User: The target is a DUF4364 family protein from a Thermoplasmatales archaeon: MGVKLINSRRSELEILADILSKSVDGAKKTEILYQVNLSYIQLRNYLSFLIDKGLIEKETDREGKTLYRTSEKGSELLEKLNEVISLLD

The starting nanobody, numbered sequentially, is: DVQLQESGGGLVQAGGSLRLSCAASGSTISDYDFGWWRQAPGKEREFVARIDSFGDTSLADSVKGRFTISIDSAENTLALQMNRLKPEDTAVYYCFAENADEYWGQGTQVTVSS

Model: Every structure and outcome here is a computed view of the interface, not a lab result.

User: What does F54L do to predicted binding?

Model: It is predicted to weaken binding. F54, in the binder's CDR2, rests against target R44 and L47, and the variant cannot be placed reliably. Leucine may offer too little surface in this setting.

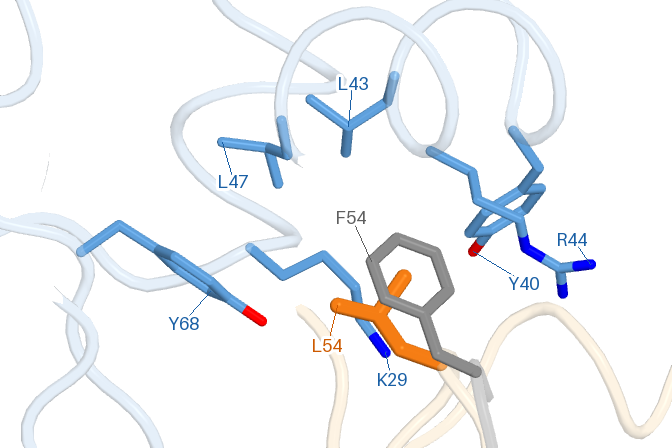
F54L is overlaid on the earlier pose, old side chain gray and new orange, with target residues including R44 and L47 in blue. The close-ups each come from a single predicted structure, whose polar contacts are dashed; only those that persist from model to model count as bonds in the text.

User: If you tried S30G, what would you anticipate?

Model: Essentially no change in predicted binding, so the baseline stays. Serine and glycine at this CDR1 position both just graze target Y40.

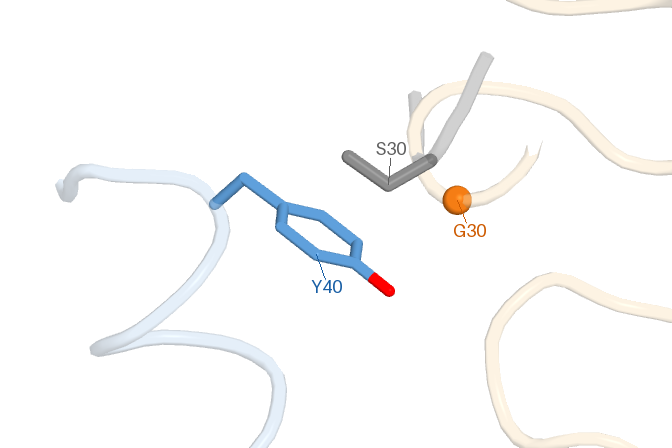
S30G is shown beside target Y40.

User: Following S30F, how does the binder compare with the baseline?

Model: It is predicted to bind worse. The light touch on target Y40 gives way to an uncertain pose, perhaps because a bulky ring does not fit here.

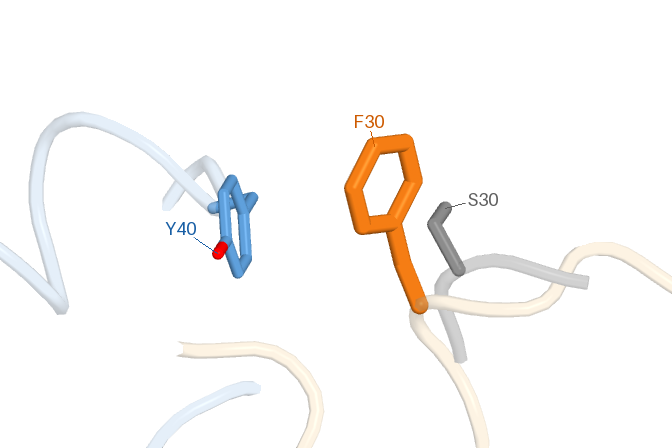
S30F is shown beside target Y40.

User: Is S53R+F54L predicted to bind worse than the baseline?

Model: Yes, far worse, with no dependable pose. Binder S53, in CDR2, normally hydrogen-bonds to target K29. The drop exceeds that of F54L alone, suggesting that a long, positive arginine sits poorly beside that lysine.

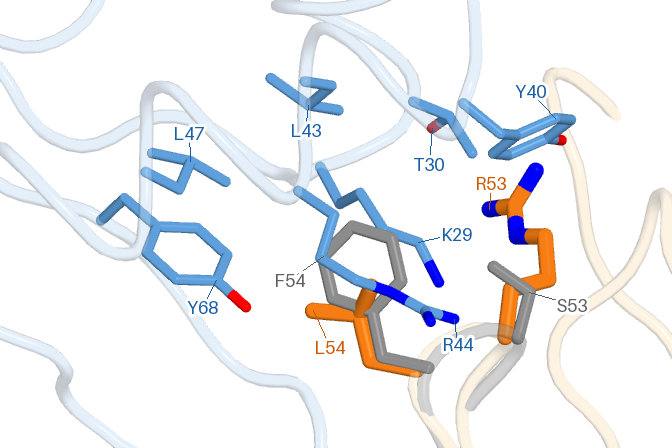
S53R+F54L is overlaid on the earlier pose near target K29, R44 and L47.

User: Is R50S a predicted gain-of-affinity substitution?

Model: No, predicted affinity falls. R50, in CDR2, hydrogen-bonds to the backbone of target E63 and lies along G64 and K65. Serine is probably too short to do this, and the pose becomes uncertain.

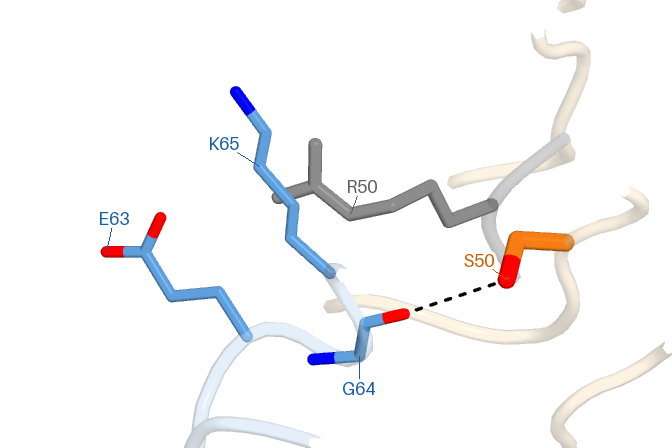
R50S is shown with target E63, G64 and K65.

User: What does R50K+D56Y do to binding?

Model: It weakens modelled binding, leaving no clear pose. Lysine keeps the charge but lacks the guanidinium group of binder R50, while tyrosine cannot reproduce the salt bridge from D56, also in CDR2, to target K58. Either could be responsible.

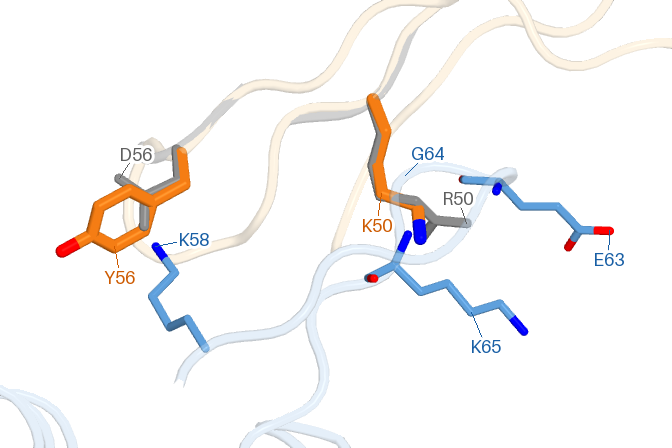
R50K+D56Y is overlaid on the earlier pose near target K58 and E63.

User: What would you expect from D31G?

Model: Essentially unchanged predicted binding, so D31 stays. This CDR1 residue leans on target Y40 and makes a backbone hydrogen bond to it, whereas glycine only skims it. That contact appears dispensable.

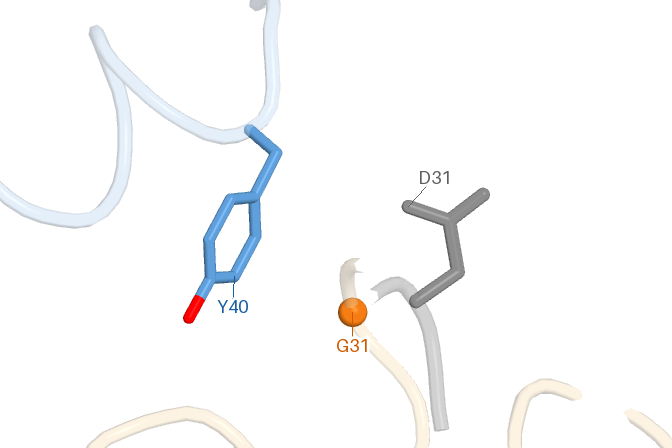
D31G is shown beside target Y40.

User: After S53I, how does the binder compare with the baseline?

Model: It is predicted to bind better and becomes the baseline. The hydrogen bond to target K29 is replaced by packing, plausibly because isoleucine suits the lysine's hydrocarbon stem. Binder E98 also gains a backbone hydrogen bond to K29, while binder F47 loses contact with target G64.

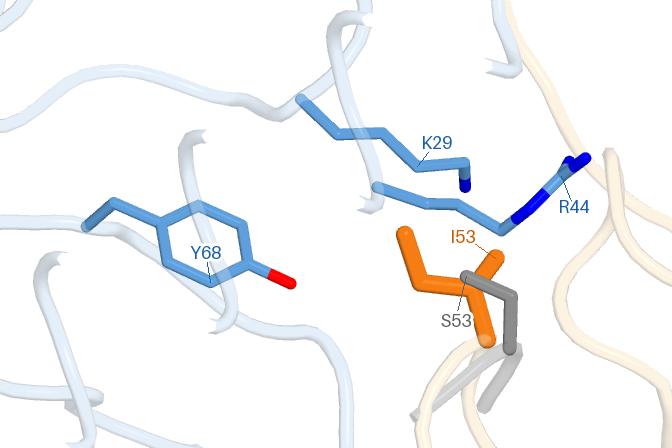
S53I is shown with target K29, R44 and Y68.

User: Is S58Y worse at binding in the predictions?

Model: No, it is comparable and is not kept. Serine at this CDR2 position hardly reaches target G64, while tyrosine contacts target T60 and G64 and hydrogen-bonds to target K58. Binder E98 loses its bond to target K29, which may offset the gains.

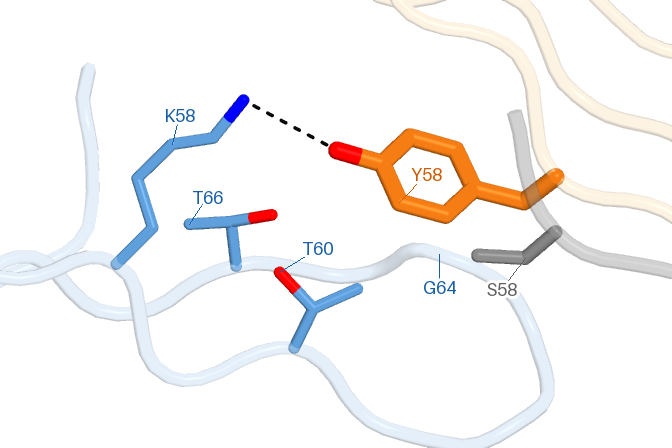
S58Y is shown with target K58, T60 and G64.

User: Does D33P raise predicted affinity?

Model: No, predicted affinity falls sharply, and no reliable pose emerges. D33, in CDR1, forms a salt bridge with target K29. Proline removes the charge and may also distort the backbone.

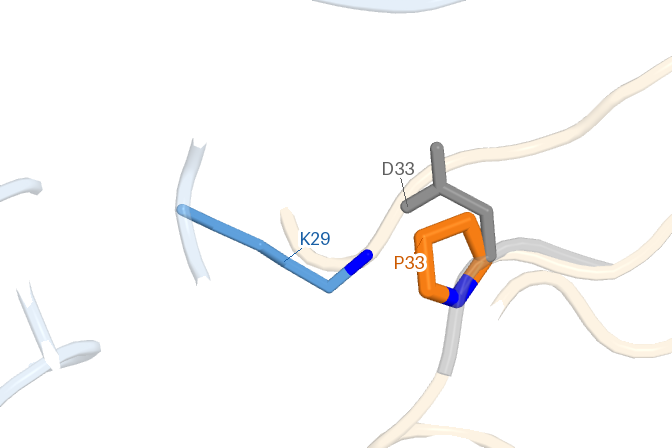
D33P is overlaid on the earlier pose beside target K29.

User: What does F54L do on the current baseline?

Model: It strengthens predicted binding and is kept. Here phenylalanine touches target R44, L47, S48, I51 and Y68. Leucine retains only R44 and L47, but binder I53 now also reaches target L43 and R44. The same substitution hurts when position 53 is serine, so the smaller residue may help by letting isoleucine settle in.

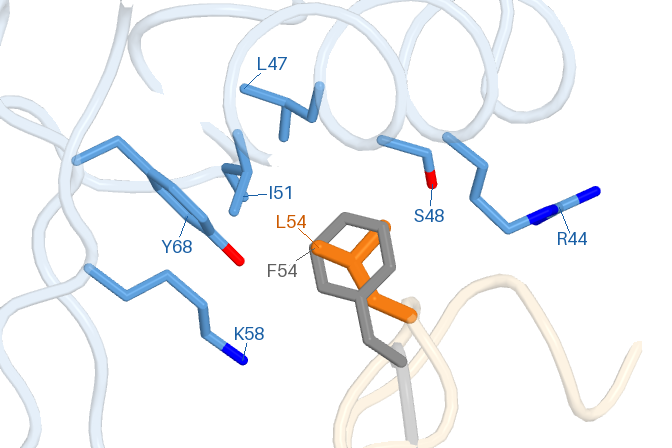
F54L is shown with target R44, L47, S48, I51 and Y68.

User: If you tried D33R, what would you anticipate?

Model: A large decline in predicted binding, with the pose unresolved. The acid paired with target K29 becomes a positive residue that probably repels it. As with proline, the salt bridge is no longer possible.

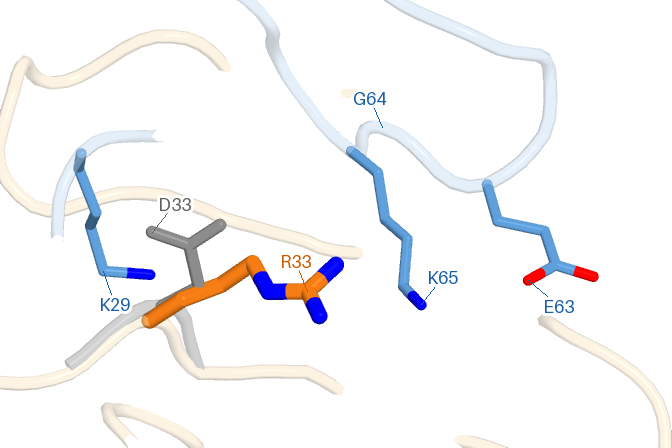
D33R is overlaid on the earlier pose near target K29 and E63.

User: Following L54G, how does the binder compare?

Model: It is predicted to bind far worse than the baseline and has no convincing placement. Glycine has no side chain to set against target R44 and L47, suggesting that this position needs hydrophobic bulk.

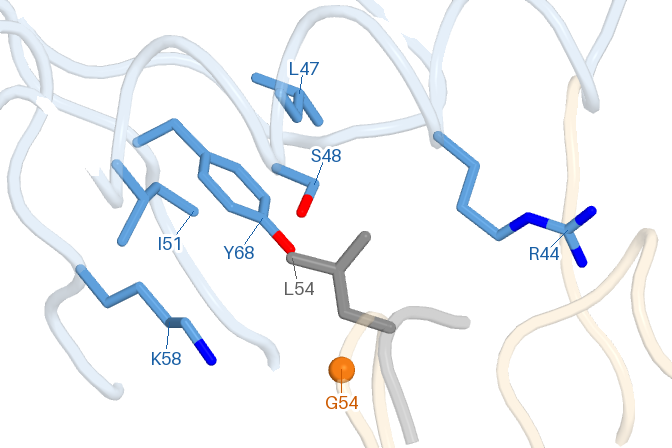
L54G is shown with target R44 and L47.

User: Is I53Q expected to bind worse than the baseline?

Model: Yes, far worse, and its pose is uncertain. Binder I53 nestles among target K29, L43 and R44. Their hydrocarbon portions probably form a greasy patch that suits a polar amide poorly.

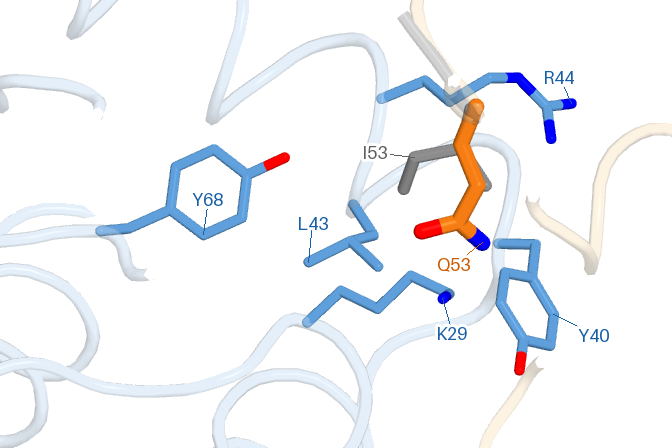
I53Q is overlaid on the earlier pose near target K29, L43 and R44.

User: Is R50Q a predicted gain in affinity?

Model: No, it is a large predicted loss, with no trustworthy pose. Glutamine can form hydrogen bonds, but it is shorter and uncharged. Arginine's reach and guanidinium group seem to matter along target E63, G64 and K65.

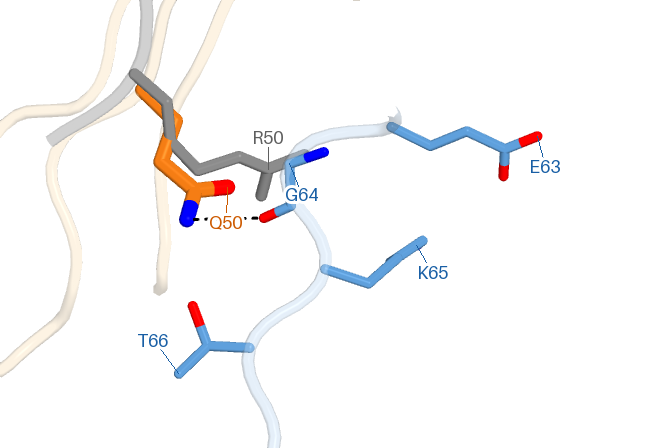
R50Q is shown with target E63, G64 and K65.

User: What does I53F do to binding?

Model: Predicted binding holds steady, so I53 stays. The ring keeps target K29, L43 and R44 and adds Y40 and L47, and binder D31 gains a backbone hydrogen bond to K29. Losses may balance this: binder S30 and E98 give up hydrogen bonds to target R44 and K29 respectively, and binder L54 leaves target L47.

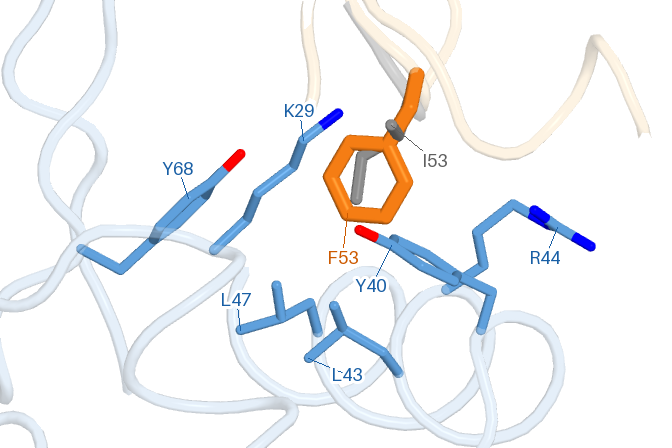
I53F is shown with target K29, Y40, L43, R44 and L47.

User: What would you expect from S30G+S58T?

Model: An improvement in predicted binding, and both are carried forward. Binder G30 keeps a backbone hydrogen bond to target R44 but loses serine's side-chain bond to it. Binder T58 sits against target G64, which serine only brushes, and binder F47 loses contact with target R62. Threonine's extra methyl may improve the fit, but neither substitution is isolated on this baseline.

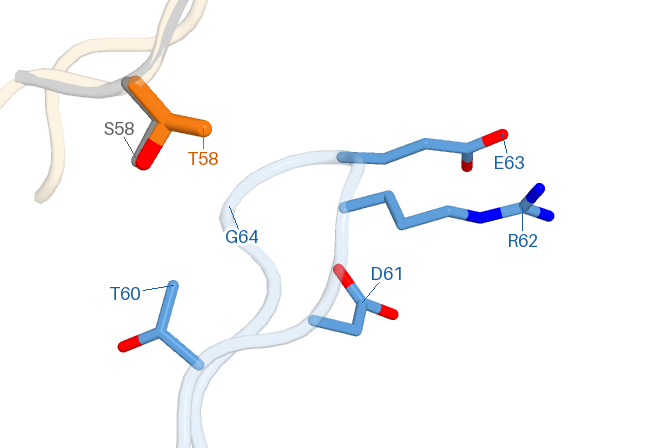
S58T is shown with target T60, R62 and G64.

User: After D31I+L54F, how does the binder compare?

Model: It is predicted to bind comparably, so neither is kept. Binder I31 loses the backbone hydrogen bond to target Y40 but touches K29, L33, Y40 and L43, and binder F54 regains target S48, I51 and Y68. Meanwhile, binder G30 loses its bond to target R44, and binder I53 withdraws from target L43 and R44. The new contacts seem to displace existing ones.

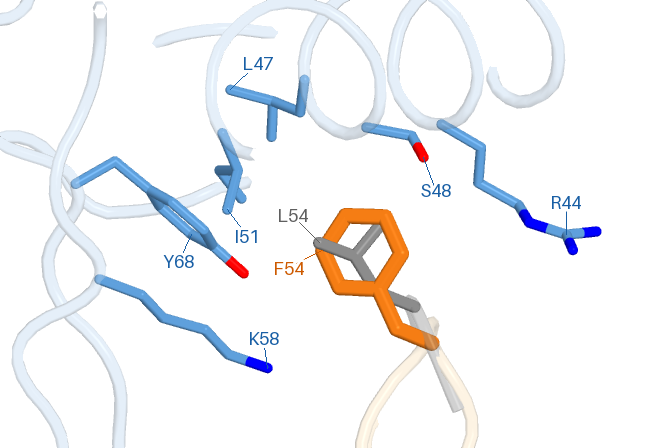
L54F is shown with target R44, L47, S48, I51 and Y68.

User: Does I53L+E98D raise predicted affinity?

Model: No, predicted affinity drops, and the baseline stands. Binder L53 keeps target L43 and R44 but loses K29. The shorter D98, in CDR3, keeps the backbone hydrogen bond to target K29 but loses the salt bridge to K65. Binder L54 also slips off target L47. This step cannot separate the two substitutions.

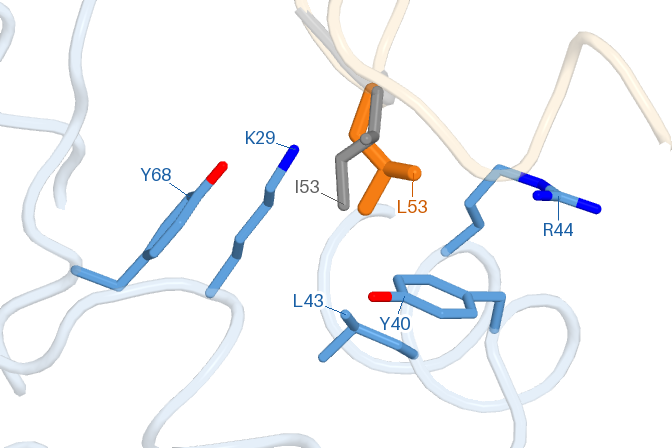
I53L is shown with target K29, L43 and R44.

User: Which design is best overall?

Model: The one carrying S30G+S53I+F54L+S58T, predicted to bind far better than the start, with a confidently modelled interface: DVQLQESGGGLVQAGGSLRLSCAASGSTIGDYDFGWWRQAPGKEREFVARIDILGDTTLADSVKGRFTISIDSAENTLALQMNRLKPEDTAVYYCFAENADEYWGQGTQVTVSS

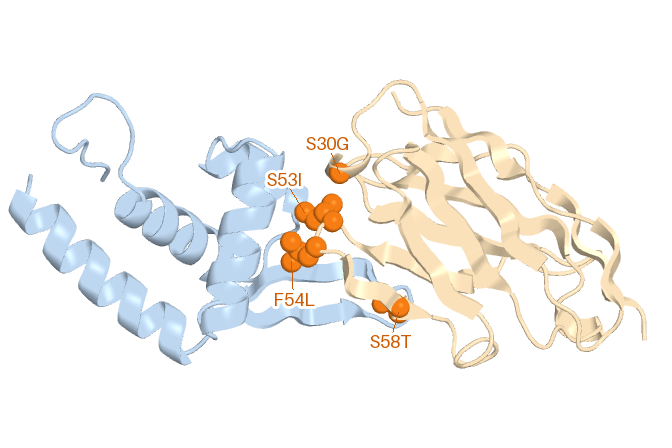
The final complex shows the target in pale blue and the binder in pale orange, with side chains that differ from the start as orange spheres.

User: What does this target want from a binder?

Model: The predictions favor a hydrophobic pair, binder I53 and L54, against target K29, L43, R44 and L47. Phenylalanine is tolerated at 53, and leucine at 54 helps beside isoleucine but hurts beside serine, so the two are best chosen together.

They also favor acids facing the target's lysines: binder D33 with K29, D52 and D56 with K58, and E98 with K65, although only D33 is probed alone. Binder R50 holds the target loop around E63, supported by framework W37 and F47. Glycine at binder position 30 and threonine at 58 help as a pair.

The predictions argue against replacing binder D33 or R50, and against glutamine or arginine at 53, glycine at 54 and phenylalanine at 30. Larger side chains that add contacts while displacing others bring no predicted gain.